Mutational analysis of a nanobody against a molybdate transport system regulatory protein

Target, molybdate transport system regulatory protein from unclassified Sarcina (possibly a single domain): MDNLSSENKKGPLGTSVQVRLTAQDIIFGPGKAMLLEYIEATGSIQEACARMELSYSKGSRMIKKAEKQLGFRLLERRIGGSGGGGSRLTPEAKDLLKKYQALVQRVREDADKAFREIFLS

Starting nanobody and initial template, numbered sequentially: QVQLVESGGGSVQAGGSLRLSCAASGVDFSILTLGWFRQAPGKQREFVAAINLVIDSTYYADSVKGRFTITRDNAKNTMYLQMDSLKPEDTAVYYCNARRSGDPYSEDGYWGQGTQVTVSS

Predicted structure:
Amino acid sequence: MDNLSSENKKGPLGTSVQVRLTAQDIIFGPGKAMLLEYIEATGSIQEACARMELSYSKGSRMIKKAEKQLGFRLLERRIGGSGGGGSRLTPEAKDLLKKYQALVQRVREDADKAFREIFLS
Amino acid sequence: QVQLVESGGGSVQAGGSLRLSCAASGVDFSILTLGWFRQAPGKQREFVAAINLVIDSTYYADSVKGRFTITRDNAKNTMYLQMDSLKPEDTAVYYCNARRSGDPYSEDGYWGQGTQVTVSS
Repeated sequence: MDNLSSENKKGPLGTSVQVRLTAQDIIFGPGKAMLLEYIEATGSIQEACARMELSYSKGSRMIKKAEKQLGFRLLERRIGGSGGGGSRLTPEAKDLLKKYQALVQRVREDADKAFREIFLS
Repeated sequence: QVQLVESGGGSVQAGGSLRLSCAASGVDFSILTLGWFRQAPGKQREFVAAINLVIDSTYYADSVKGRFTITRDNAKNTMYLQMDSLKPEDTAVYYCNARRSGDPYSEDGYWGQGTQVTVSS
């Protein structure tokens, strides 16, 4: 039993928390947030999916499902680009991401405080 | 590949100000967030502030809200942390960080070597 080797490179004990938005089921979470961020960064759904090791069809389906559940578009066509067609986030998607990441920041900070109070007294 | 160089640290009296700089090179679409963390002797590294590069949003730890301001100069690929109303509790080594996640608290990614900030009472 070599528990000591599994602890050699670890930092101190802490928490890991993921945040997902739900209604009846999961609507939005870390995976969709990262996909949207990569689409905005690259301008390309195909490139973003490749970066995340997702098929284009799965990534496209994830976005369309989220749009249906949220009730607004997440992507629009890039305007004015000379490199051909592409995608960018809608203003609604940018606002969603901003709020989602703000929620994540608050939850992670509160979880860290609670962990210290409960586990480290 | 991604390289981060901090500067601007030093000693200052309580109530004073400092401005930290983080020069970033090799940043590509996979880097979604730039941020600052700090570590005081004998304590865990803690989150200070972050910028999400995709949606241009900023996030702050509660302990620094209203006193610290993170900004970015896109033309120079440089991030700044303006630190006002400094307190002895702000004494730490400050690290800039570049991450492949939009999560403000993510520690996955690249780190600079740090710059010392000392606030004397």

All structures and binding outcomes here are computational predictions, and none was measured experimentally.

1. With S30I, R100V and G102Q, predicted binding was weaker. Ile30 rested against target Arg51, but Val100 lacked the backbone hydrogen bond that Arg100 had made to target Tyr38, and Gln102 found no lasting partner. The nanobody shifted, and its Asp62 lost a backbone hydrogen bond to target Glu109.

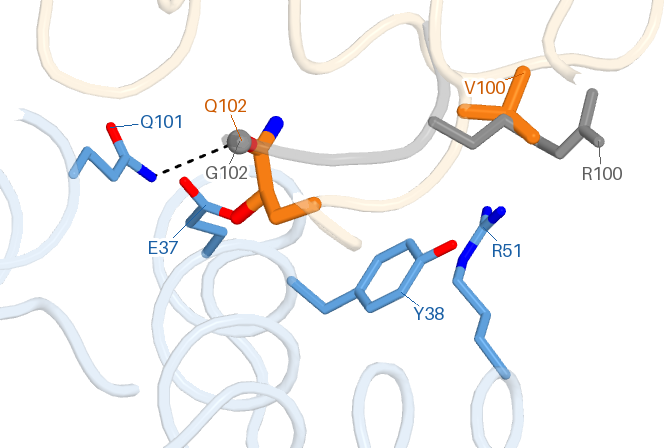
G102Q and R100V near target Glu37, Tyr38, Arg51 and Gln101, with old side chains gray, new ones orange and target residues blue. Throughout, dashed lines are the polar contacts of just the one model drawn; the text counts only contacts that most of the models share.

2. F29Y, L32I and N52Y were together predicted to impair binding severely. In the template, Phe29 lay against target Tyr38, Thr42 and Arg51, Leu32 touched target Glu37 and Tyr38, and Asn52 hydrogen-bonded to that glutamate. The mutant could not be placed reliably, so its contacts offered no explanation.

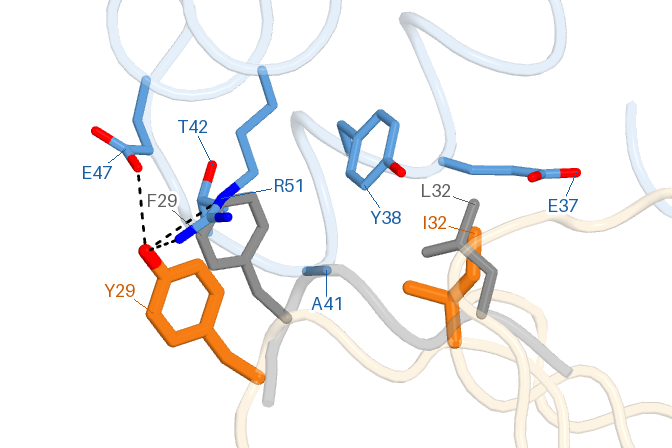
F29Y and L32I near target Glu37, Tyr38, Thr42 and Arg51.

3. Predicted binding fell sharply with N52Y, S57Q and G102Y. Tyr102 made extensive new contacts, including a hydrogen bond to target Tyr100. However, Tyr52 gave up the hydrogen bond to target Glu37, Gln57 only grazed target Lys98, and Arg100 lost its backbone bond to target Tyr38. The added aromatic bulk apparently did not repay the lost polar contacts.

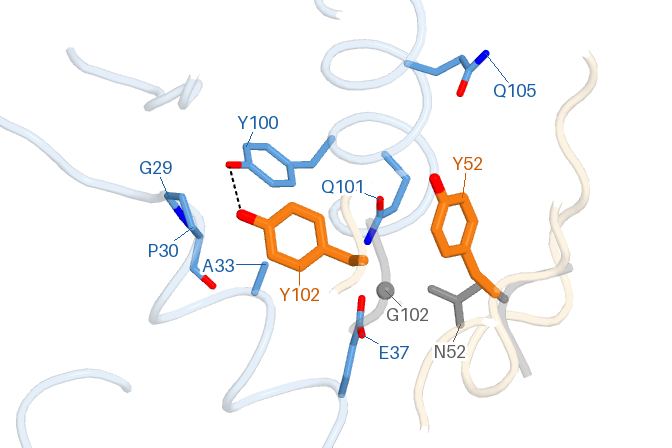
G102Y and N52Y near target Pro30, Glu37, Tyr100 and Gln101.

4. The combination of F29H, L32K and S57R was predicted to be very harmful, and no dependable complex emerged. It replaced two hydrophobic neighbors of target Tyr38 with polar residues and put a positive charge where Ser57 had touched target Lys98. Either change might have been costly.

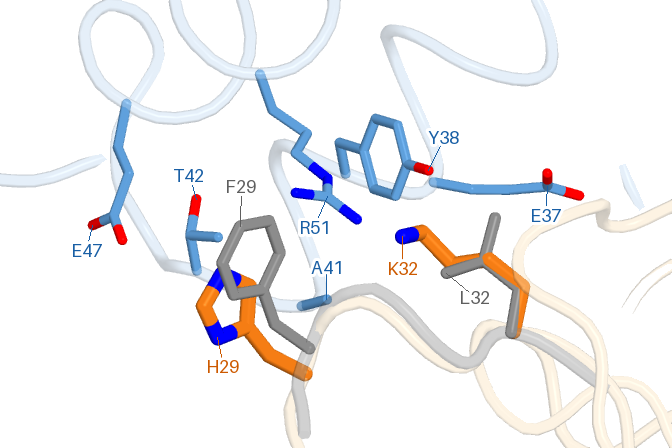
F29H and L32K, overlaid on the template pose, near target Glu37, Tyr38 and Arg51.

5. S30I, L32I and S101Q improved predicted binding, and this design became the template. Ser30 had only brushed the target, whereas Ile30 nestled against target Ala41 and Arg51, although Phe29 lost contact with that arginine. Ile32 preserved the contacts with target Glu37 and Tyr38, and the new Gln101 lightly touched the same glutamate. Better nonpolar coverage by CDR1 was a plausible cause, though Ile30 had not rescued design 1.

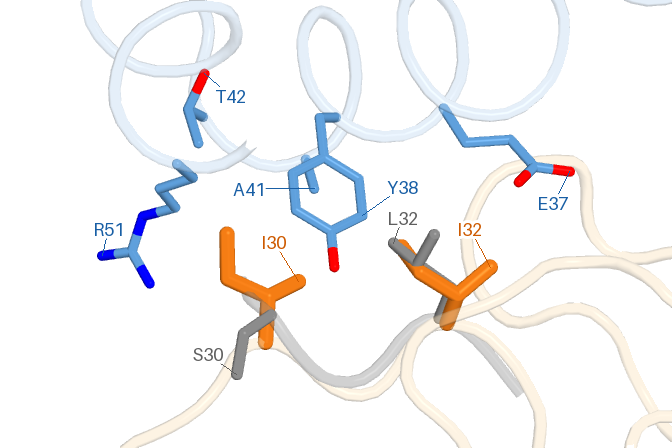
L32I and S30I near target Glu37, Tyr38, Ala41 and Arg51.

6. For N52R, P104Y and Y110L, predicted binding was much weaker. Arg52 formed a salt bridge with target Glu37, Tyr104 hydrogen-bonded to target Gln105 and Glu109, and position 110 stayed off the interface. Yet the nanobody moved, and its Tyr59 left target Gln101 and Ala102. The larger side chains may have gained their bonds at the expense of overall fit.

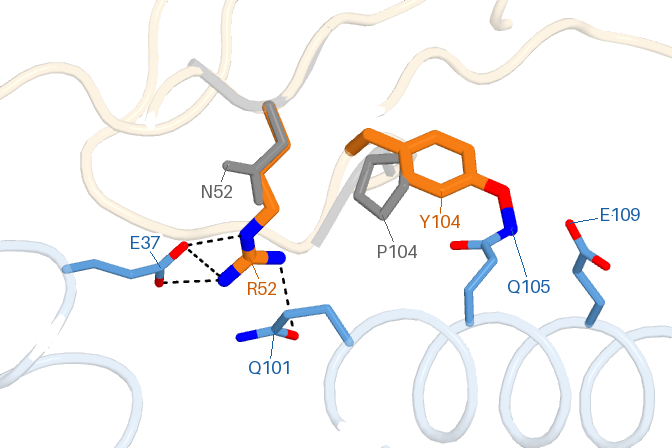
P104Y and N52R near target Glu37, Gln101, Gln105 and Glu109, with the template overlaid on the new pose.

7. F29L, V54I and E107R left predicted binding essentially unchanged and were not adopted. Ile54 covered target Glu37, Glu40 and Ala41 just as valine had, and Leu29 only skimmed target Arg51. Arg107 gained a salt bridge to target Asp112, with no evident net benefit.

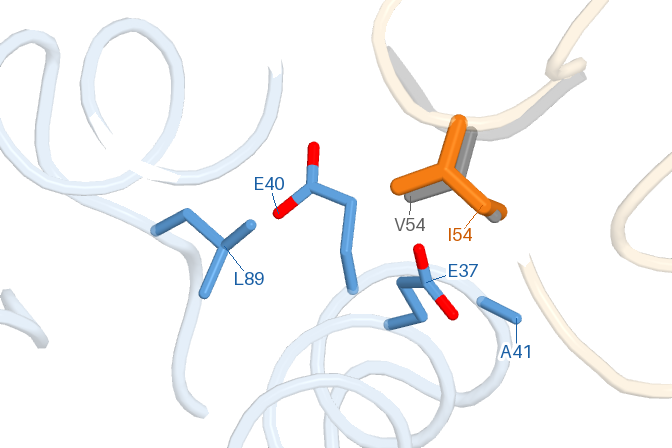
V54I near target Glu37, Glu40, Ala41 and Leu89.

8. Predicted binding was stronger with T33G, V54I and R100W, and all three entered the template. The mutated positions explained little: residue 33 made no persistent contact, Ile54 had the same partners as valine, and Trp100 kept the backbone hydrogen bond to target Tyr38. Elsewhere, Ile30 reached target Thr42, Ile55 exchanged target Lys94 for Gln101, and framework Gln44 hydrogen-bonded to the backbone of target Leu13, suggesting an indirect effect.

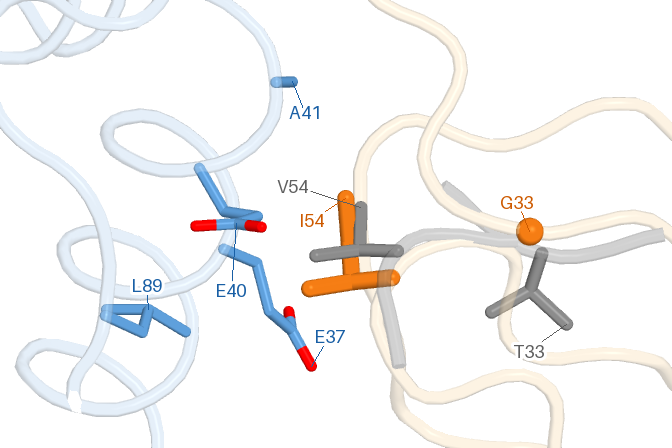
V54I and T33G with target Glu37, Glu40, Ala41 and Leu89.

9. F29L, W100R and Y105Q were predicted to be harmless but no help, so the template stood. Tyr105 had lain across target Gln105, Arg108 and Glu109; its glutamine replacement still touched the arginine and hydrogen-bonded to the other two. Arg100 retained the backbone bond to target Tyr38, Leu29 stayed clear of the target, and Ile55 lost target Gln101. Gains and losses may have canceled.

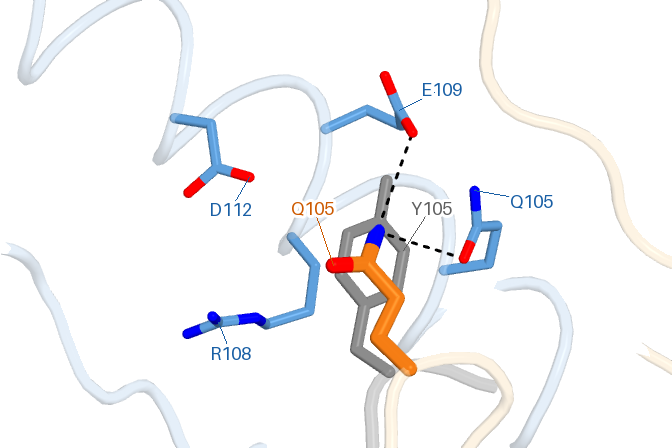
Y105Q near target Gln105, Arg108, Glu109 and Asp112.

10. Y59W, D103E and P104Q greatly reduced predicted binding, leaving no trustworthy pose. All three altered residues facing one target helix: Tyr59 and Pro104 had touched target Gln105, and Asp103 had formed a salt bridge with target Arg108. Larger side chains may not have fitted there, even with the negative charge preserved.

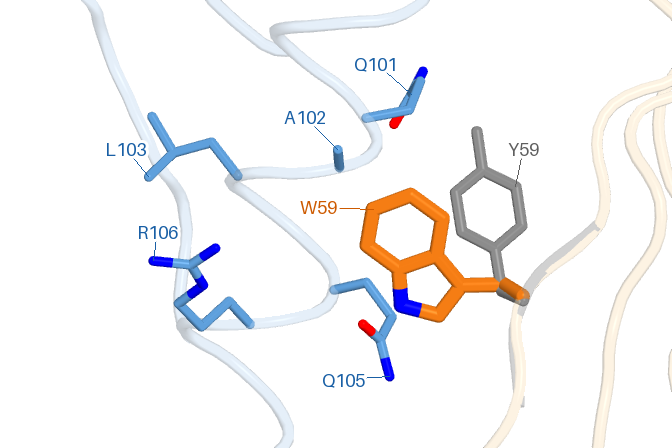
Y59W, overlaid on the template pose, near target Gln101, Ala102 and Gln105.

11. With D28P, S57N and G102S, predicted binding was far weaker and the placement uncertain. Asp28 and Ser57 had been marginal contacts, whereas Gly102 had made a backbone hydrogen bond to target Glu37. Even serine might disturb a loop shape that relies on glycine, although the new proline could also have distorted CDR1.

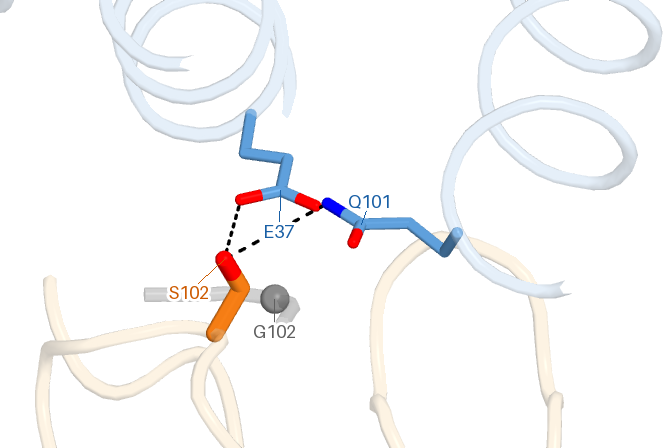
G102S near target Glu37 and Gln101.

12. F29L, Y105Q and E107R were predicted to be helpful and were carried into the template. The nanobody's Gln105 again hydrogen-bonded to target Gln105 and Glu109, as suits an amide facing polar residues, and framework Phe47 regained contact with that target glutamine. Leu29 grazed target Arg51, and Arg107 had no stable partner. Design 9 differed only in having Arg100 and Glu107, so Trp100, Arg107 or both probably contributed.

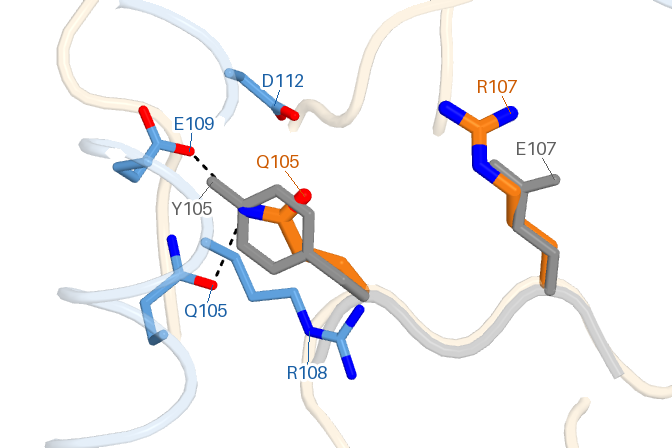
Y105Q and E107R near target Gln105, Arg108, Glu109 and Asp112.

13. Predicted binding dropped steeply with I30Y, I32S and G102E, and no reliable arrangement was found. The two isoleucines had flanked target Tyr38; tyrosine may have been too bulky and serine too small and polar to replace them. Glu102 also introduced a negative charge where glycine had bonded to the acidic target Glu37.

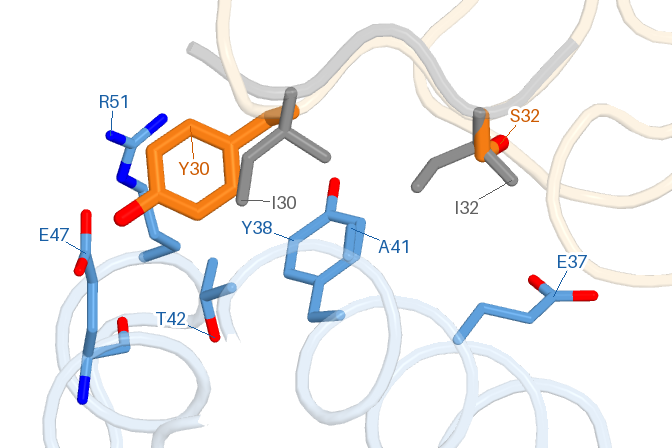
I30Y and I32S, overlaid on the template pose, near target Glu37, Tyr38, Thr42 and Arg51.

14. L29W, I30M and Q101W were predicted to impair binding strongly. Trp29 reached target Thr42, which Met30 no longer touched, and Trp101 added target Pro30 to the existing Met34 contact. Meanwhile, Tyr60 lost its backbone hydrogen bond to target Gln105, and Pro104 lost contact with the same residue. Bulk at one side of the interface seemed to loosen the other.

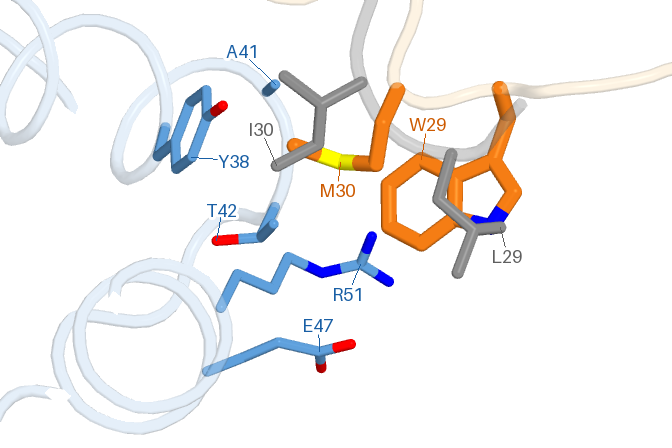
I30M and L29W near target Tyr38, Thr42 and Arg51.

15. I32V, N52S and S57R gave much weaker predicted binding. Val32 kept the isoleucine's partners, but the shorter Ser52 did not hydrogen-bond to target Glu37, and Arg57 pressed against the like-charged target Lys98. The missing bond and charge repulsion were both likely contributors.

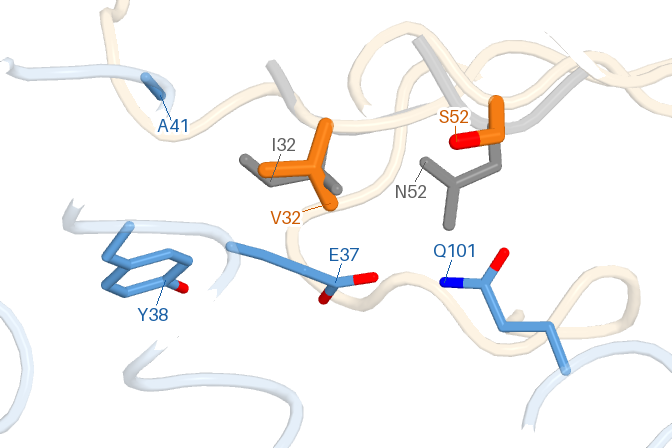
I32V and N52S near target Glu37, Tyr38 and Gln101.

16. A large loss of predicted binding followed Y59Q, G102T and Q105T. Gln59 preserved the tyrosine's contacts and added a hydrogen bond to the backbone of target Gln101. However, neither threonine engaged the target, so CDR3 lost bonds to target Glu37, Gln105 and Glu109, and the pose changed. The damage therefore appeared to lie in CDR3.

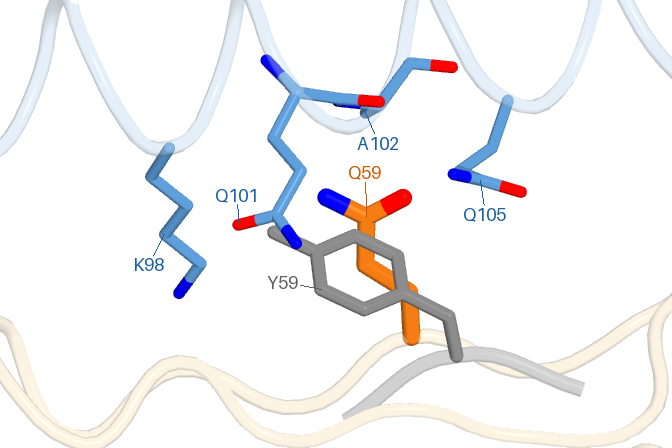
Y59Q near target Lys98, Gln101, Ala102 and Gln105.

17. I55L, G102L and D103E were predicted to be highly harmful and yielded no credible complex. Ile55 had fitted against target Leu97, Lys98 and Gln101, while Gly102 and Asp103 had tied CDR3 to target Glu37 and Arg108. Leucine in place of glycine was the most drastic change, but the conservative mutations could not be ruled out.

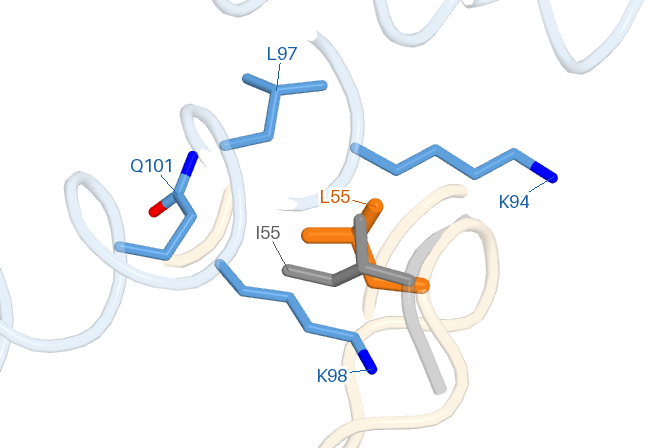
I55L near target Lys94, Leu97, Lys98 and Gln101.

18. With L29R, N52L and I54V, predicted binding was reduced. Leu52 touched target Glu37 but could not supply the asparagine's side-chain hydrogen bond, a plausible source of the loss. Val54 kept the same partners, Arg29 found none, and Tyr59 moved from target Gln105 toward Lys98 and Ala102.

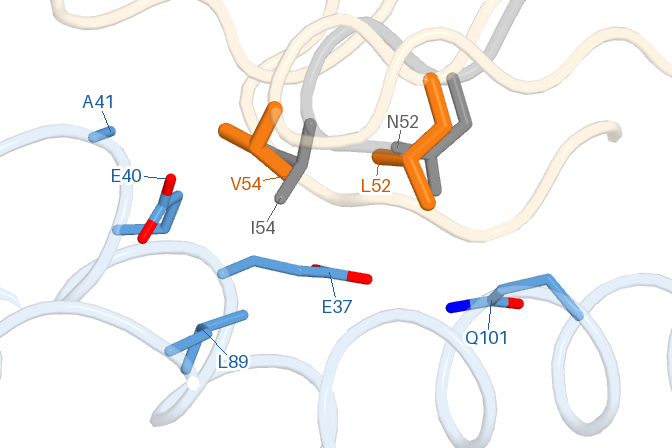
I54V and N52L near target Glu37, Glu40, Ala41 and Gln101.

Design 12 was the best overall, with a confidently modeled interface and much stronger predicted binding than the starting nanobody. It carried F29L, S30I, L32I, T33G, V54I, R100W, S101Q, Y105Q and E107R.

Final sequence: QVQLVESGGGSVQAGGSLRLSCAASGVDLIIIGLGWFRQAPGKQREFVAAINLIIDSTYYADSVKGRFTITRDNAKNTMYLQMDSLKPEDTAVYYCNARWQGDPQSRDGYWGQGTQVTVSS

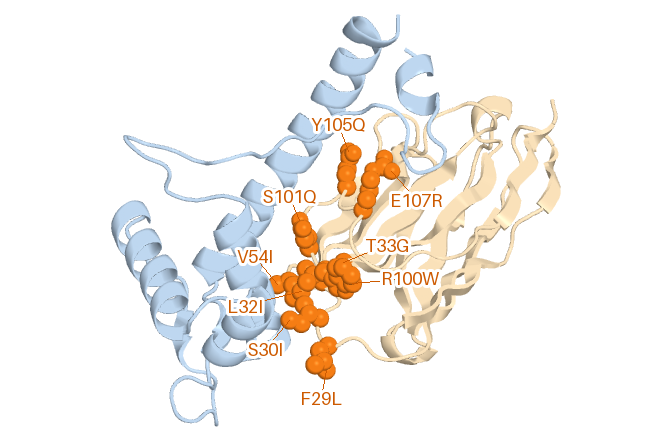
The final complex, with the target pale blue, the nanobody pale orange and side chains that differ from the start as orange spheres.

Because mutations were always made in groups, individual preferences remained inferences. Around target Glu37, Tyr38 and Ala41, the predictions favored branched aliphatic side chains at nanobody positions 30, 32 and 54, with Trp100 bonding to Tyr38 through its backbone. Target Glu37 was also held by hydrogen bonds from Asn52 and the Gly102 backbone, and every design that replaced either residue fared worse. Along the target helix from Leu97 to Glu109, the predictions favored Ile55, Tyr59 and Pro104 for packing, Asp103 opposite target Arg108, and glutamine at 105 for hydrogen bonding, supported by framework Phe47, Tyr60 and Asp62. They disfavored designs with added bulk at 102 or 104, arginine at 57 beside target Lys98, or strongly polar residues at 32, as well as new contacts won by displacing established ones.